Side-chain swaps in a minibinder against a ComEA family protein

A valine on an exposed strand lies at the center of this site on the ComEA family DNA-binding protein from Abiotrophia sp., offering a binder both its nonpolar side chain and its backbone. All structures and outcomes here are computed predictions of the interface, and none is a laboratory measurement.

Target sequence: MQEESSISSSRLAEPISSQQSSQPDKIYVDLKGAVKHPGVYALDQGSRVFDLLEMAGGLTEDAAERALNQAQLLVDQQSLYVPTMEEWEAESQGPQANLVGSQDPLVSSPNSGKVNINQADLAQLETLPGIGAKKAQAIIDYRTANGSFHSLEDLGKVKGIGPKMLEKLKDLVIFQ

Starting 65-residue minibinder: SYYERFAYYVYEYARREAGLNVSFERFKRLKFRFVRENPEKFPGGSPFAMPYEAMYELIREIRAQ

Computed backbone of the complex, before any changes:
Amino acid sequence: MQEESSISSSRLAEPISSQQSSQPDKIYVDLKGAVKHPGVYALDQGSRVFDLLEMAGGLTEDAAERALNQAQLLVDQQSLYVPTMEEWEAESQGPQANLVGSQDPLVSSPNSGKVNINQADLAQLETLPGIGAKKAQAIIDYRTANGSFHSLEDLGKVKGIGPKMLEKLKDLVIFQ
Amino acid sequence: SYYERFAYYVYEYARREAGLNVSFERFKRLKFRFVRENPEKFPGGSPFAMPYEAMYELIREIRAQ
């Protein structure tokens, strides 16, 4: 049973003064991709994707409009990525279209950047070519036992990571 | 206030993503001035919008002082 109106049932050291927290006043949303003004936005709770896009000046001409459910409600702390038509067609069935929701690390964006070996979690490590669950766990175990990696040479000390794999990884990872 | 809370959110974002190292009070004052001087950079003139391009320009101006 949630608290009702803020005006009625305040108690405690002025519980009324704290009861309004049951309904956030603004939500904050991170908007990226093919929009006129990517950036950070504060909207009223109950706002929809369309409201955010309007605040941001609309979609760019190369946006994949049909990848978006513009009627979908926004949630606080949501990160929304609007793909271009080219990106959306390349991924066509990407589960991370804007329908994924809040703070998913979601986008297979070509500009996702490199994986920080010292900070990446298991799922992020598994995005690396040739790195599956076992090798990703081995990386985590190694850095837990031996401290941070400082170079590709250090990464090559992990079991199952040899020179050929290091060549594939050299442009995909950073250390710190 | 809602405006100050959003300003703080933007400030924390700038600290984490761009390494901005100024007090919140200095950031808030400079942000207020920047918005007033550059209304065209903020869609609809909303105090609740912070386009990335505008944010990085603000950061650059703060660092030049």
């Amino acid at each position: 049973m949630q608290e009702e109106s803020s005006i009625s049932s305040s108690r405690l050291a002025e519980p009324i003064s704290s009861q309004q927290s049951s309904q956030p006043d603004k939500i904050y949303v991170d908007l990226k991709g093919a929009v006129k003004h990517p950036g950070v936005y504060a909207l009223d709770q109950g706002s929809r994707v369309f409201d955010l896009l309007e605040m941001a000046g609309g979609l760019t001409e190369d946006a994949a409009e049909r990848a978006l459910n513009q009627a979908q409600l926004l949630v606080d702390q949501q990160s929304l990525y609007v793909p271009t038509m080219e990106e959306w067609e390349a991924e066509s069935q990407g589960p991370q279209a804007n329908l994924v929701g809040s703070q998913d690390p979601l986008v297979s964006s070509p500009n996702s950047g490199k994986v920080n070996i010292n900070q990446a979690d298991l799922a992020q490590l598994e995005t690396l070519p040739g790195i599956g669950a076992k090798k990703a766990q081995a990386i985590i175990d190694y850095r837990t036992a031996n401290g941070s990696f400082h170079s590709l040479e250090d990464l090559g000390k992990v079991k199952g990571i040899g020179p050929k794999m290091l060549e594939k990884l050299k442009d995909l990872v950073i250390f710190q | 206030s809602y405006y100050e809370r959003f300003a703080y959110y933007v400030y924390e974002y700038a600290r984490r993503e761009a390494g901005l190292n100024v007090s919140f009070e200095r950031f808030k004052r400079l942000k207020f001035r920047f918005v007033r001087e550059n209304p065209e950079k903020f869609p609809g003139g909303s105090p609740f919008a912070m386009p990335y391009e505008a944010m990085y320009e603000l950061i650059r101006e703060i660092r030049a002082q």

The starting binder lays its first helix against that valine, target V40, and nearby Y28. Binder F48, M50 and Y52 form backbone hydrogen bonds with target A42, V40 and P38, respectively. Each trial alters the best design so far, called the reference, and is compared with it. All swaps are in the binder.

Trial 1. Y9H replaces a first-helix tyrosine that rests against target Y28 and V40. The swap is predicted to weaken binding and is dropped. Histidine still meets Y28 but no longer V40, suggesting that the smaller, more polar ring cannot cover both.

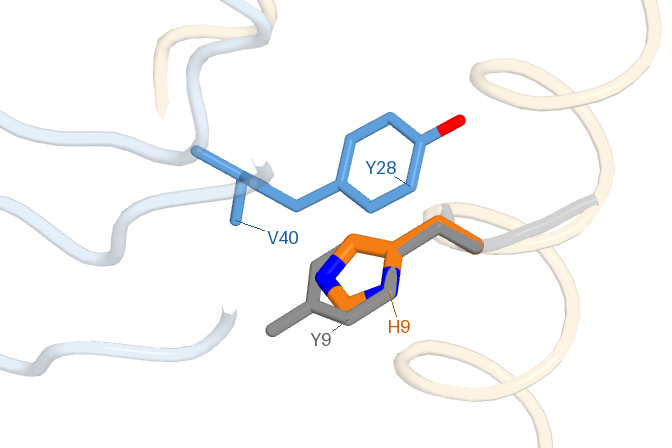
Y9H beside target Y28 and V40, with the old side chain gray, the new one orange and target residues blue. In every panel, a dashed line is a polar contact in that particular model; a bond that most other predictions lack is treated as absent in the text.

Trial 2. Y2K changes a first-helix residue touching target K26, and P51A changes a strand residue touching target H37. The pair is predicted to be severely damaging, so the reference stands. The variant has no reliable placement from which to read contacts. Repulsion between the lysines or loss of proline's rigidity could contribute.

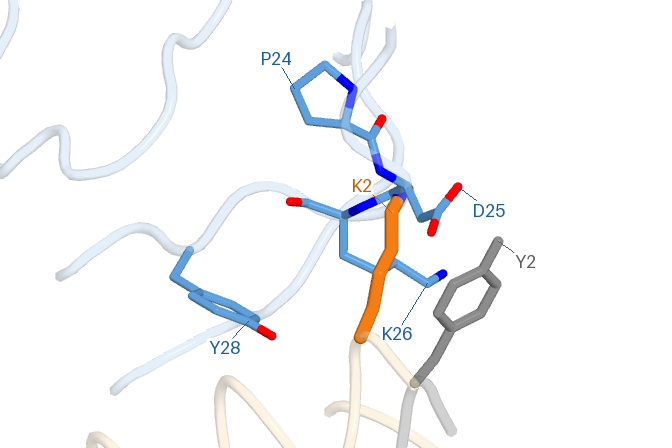
Y2K overlaid on the earlier pose, with target P24, D25, K26 and Y28.

Trial 3. R5Y replaces the first-helix arginine that forms a salt bridge with target D25. Y52L replaces a third-helix tyrosine that hydrogen-bonds to target D30 and lies against K32, P38 and G39. A large predicted loss follows, and neither is kept. The binder's position becomes uncertain, plausibly because two polar anchors disappear together.

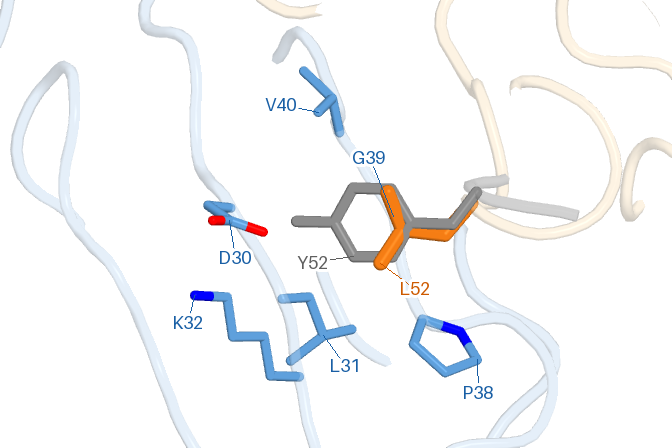
Y52L with target D30, L31, K32, P38, G39 and V40.

Trial 4. Y2K is combined with P43Y, at a loop residue touching target H37 and M55, and M50F, at the strand residue paired with target V40. The set is predicted to be strongly deleterious and is discarded. Binder K2 only grazes target K26 and Y28, while Y43 hydrogen-bonds to target H37 but leaves M55. Binder F50 preserves the backbone bond. Reduced packing and like charges may outweigh the new bond, though no single swap can be blamed.

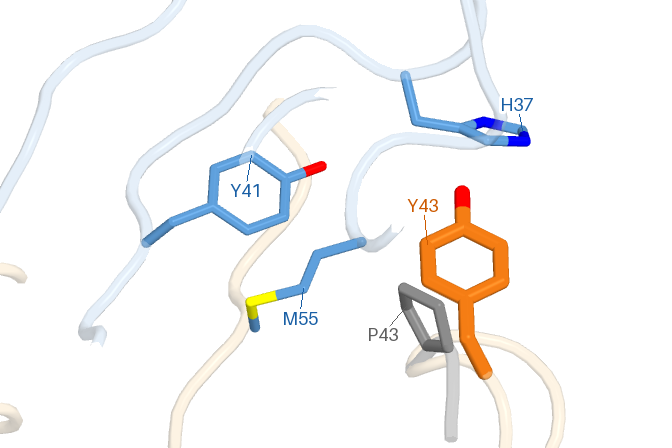
P43Y with target H37, Y41 and M55.

Trial 5. F48M removes a loop ring lying against target K26 and A42, while P51D replaces the proline beside target H37. Together they are predicted to weaken binding greatly, leaving the reference unchanged. Binder M48 holds target A42 but loses K26, and binder D51 adds a hydrogen bond to target H37. That bond may be poor compensation for the ring's coverage and the proline's stiffness.

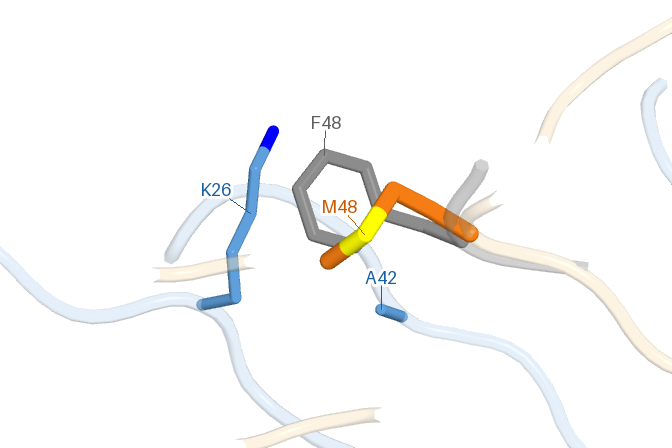
F48M with target K26 and A42.

Trial 6. Y2D, beside target K26, comes with V10D and K31Y, at first- and second-helix positions lacking persistent target contacts. The combination is predicted to be highly damaging and is dropped. No dependable complex emerges. One possibility is that a charge in place of binder V10 disturbs the fold.

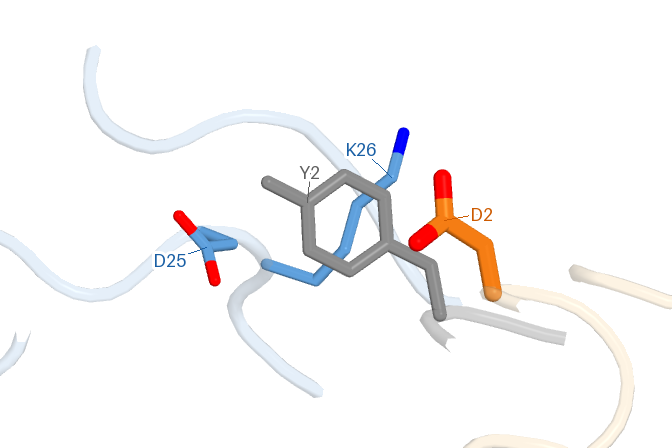
Y2D overlaid on the earlier pose, with target D25 and K26.

Trial 7. Y2Q alone replaces the tyrosine against target K26. It is predicted to be advantageous and enters the reference. Glutamine hydrogen-bonds to the backbone of target P24 and K26 and lies against D25 and K26, so its flexible amide probably suits this loop better than a ring. Elsewhere, binder F6 gains a backbone hydrogen bond with target Y28 and binder P43 reaches target A56, while binder Y13 leaves target V40.

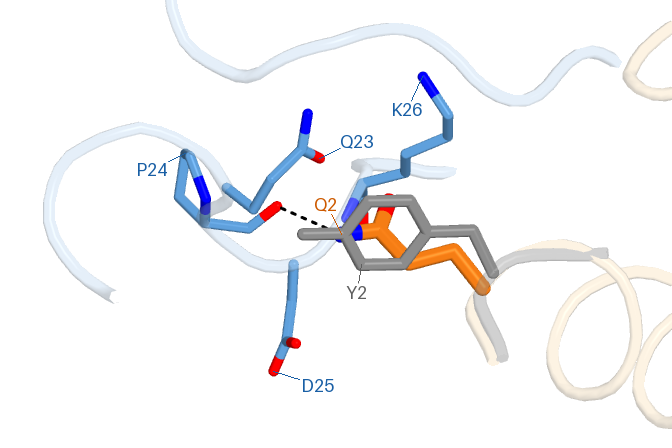
Y2Q with target Q23, P24, D25 and K26.

Trial 8. F6W enlarges a first-helix ring seated among target Y28, V40, Y41 and A42, and K28R changes a second-helix residue with no lasting target contact. The result is a predicted gain, and both carry forward. Tryptophan keeps the same partners and may fill the space more fully, though its effect is not separated from that of the arginine, which stays off the target. Binder Y13 regains target V40 and hydrogen-bonds to D30, while binder Q2 loses its bond to target K26.

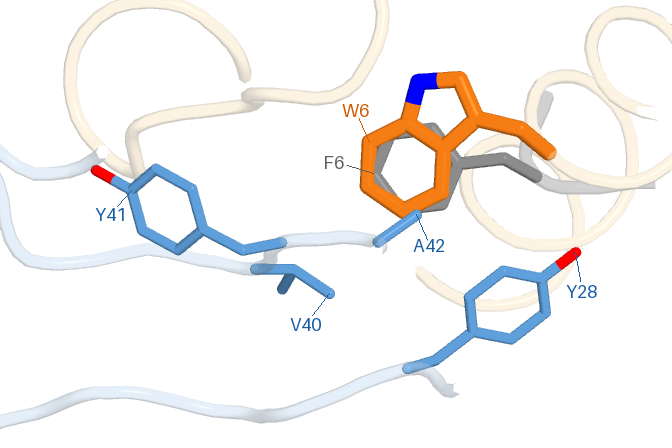
F6W with target Y28, V40, Y41 and A42.

Trial 9. Q2M removes the amide bonded to the backbone of target P24, and S46L changes a loop serine that brushes target M55. The pair is predicted to be strongly deleterious and is not retained. Binder M2 scarcely reaches target K26, L46 makes no lasting contact, and binder R5 loses its salt bridge with target D25. The amide may help hold this end of the helix in place, although leucine could also contribute to the loss.

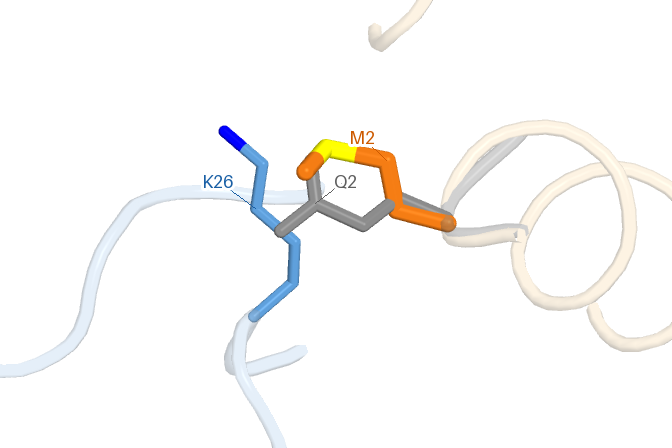
Q2M with target K26.

Trial 10. S46N changes the same serine at the edge of target M55. The swap is predicted to be neutral, and the reference keeps serine. Asparagine makes equally marginal contact, which probably explains the lack of effect.

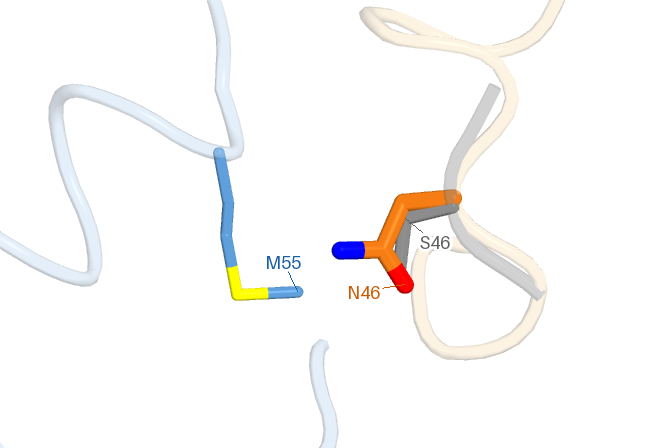
S46N with target M55.

Trial 11. S46N returns with Y11W in the first helix and F42M in a loop, two positions without stable target contacts. The trio is predicted to be beneficial and becomes the reference. The new residues add no contacts themselves, but binder Y13 now packs against target D30, and binder M50 against target V40. Since S46N alone changes little, an indirect effect involving the other swaps seems likely, but the contacts do not show how.

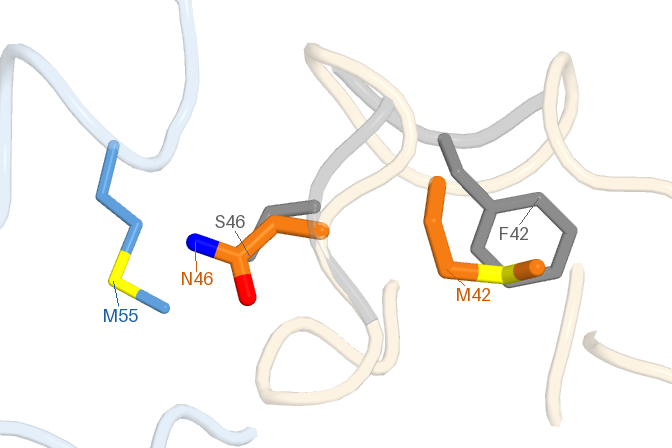
S46N and F42M with target M55.

Trial 12. F48Y adds a hydroxyl to the ring against target K26 and A42. It is predicted to be tolerated, with no clear gain, so phenylalanine stays. The binder shifts, yet tyrosine retains both partners and the backbone bond, suggesting that either ring serves here.

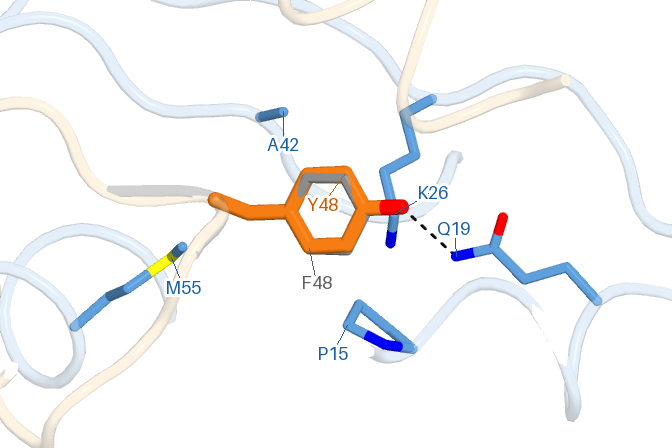
F48Y with target P15, Q19, K26, A42 and M55.

Trial 13. Q2D replaces the glutamine, which now hydrogen-bonds to target Q23 and touches K26. A49V enlarges a strand residue against target Y41. These swaps are predicted to weaken binding and are dropped. Both positions keep their packing partners, but the Q23 bond disappears. Binder P51 also leaves target H37, and binder Y52 loses a hydrogen bond to target K32. Aspartate may be too short, or valine may displace the strand.

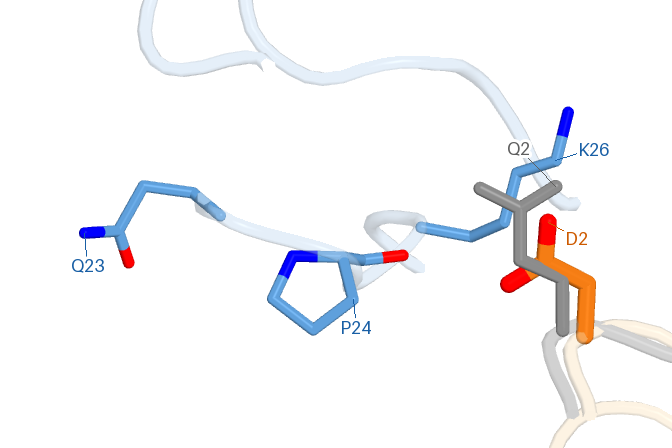
Q2D with target Q23, P24 and K26.

Trial 14. Y9D puts a short, charged side chain in place of the ring spanning target Y28 and V40. The predicted loss is large, and tyrosine stays. Like histidine, aspartate retains only Y28, and here binder Y13 also loses its hold on target D30. Placing a charge beside a nonpolar patch probably adds to the cost of lost coverage.

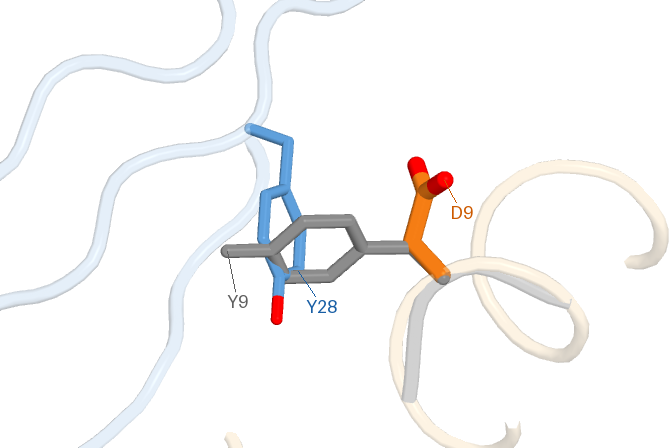
Y9D with target Y28.

Trial 15. W6F restores the smaller ring among target Y28, V40, Y41 and A42, while A49P replaces the alanine against target Y41. The pair is predicted to be severely damaging and is discarded. Both keep their packing partners, and F6 forms a backbone hydrogen bond with target Y28. However, binder M50 stops packing against target V40, and binder Y52 loses its bond to target K32. Proline may distort the strand, though the smaller ring could share responsibility.

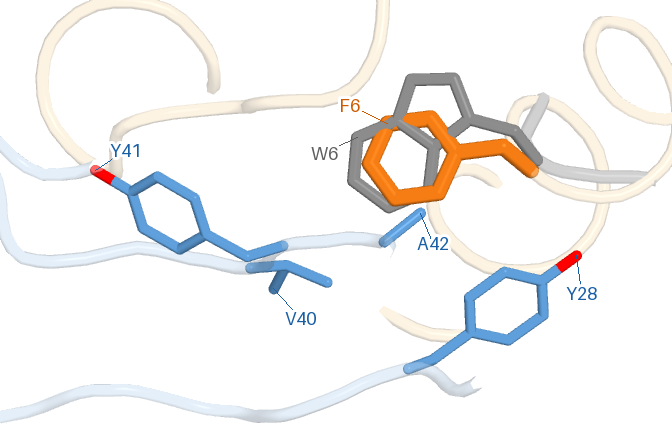
W6F with target Y28, V40, Y41 and A42.

The best design overall comes from trial 11 and carries Y2Q, F6W, Y11W, K28R, F42M and S46N. It shows a large predicted gain over the start, and its interface is modelled with confidence.

Final sequence: SQYERWAYYVWEYARREAGLNVSFERFRRLKFRFVRENPEKMPGGNPFAMPYEAMYELIREIRAQ

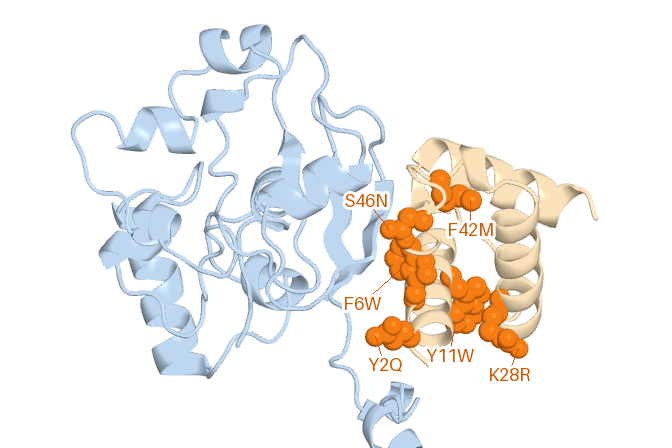
The final complex, with the target pale blue, the binder pale orange and side chains that differ from the start as orange spheres.

The predictions favor a binder that covers target Y28 and V40 with large aromatic rings at positions 6 and 9, with binder Y13 linking target V40 and D30. Near the target's 23–26 loop, they favor a neutral amide at position 2 and retain arginine at 5 opposite target D25.

Along the target strand, the favored design keeps backbone pairing through binder positions 48, 50 and 52. It has phenylalanine or tyrosine at 48, alanine at 49, methionine at 50, prolines at 43 and 51 against target H37, and tyrosine at 52 reaching target D30 and K32. The clearest thing to avoid is a smaller polar or charged residue at 9. Charge or methionine at 2, and replacements at 49–52, also look unfavorable, though that evidence comes only from combined swaps.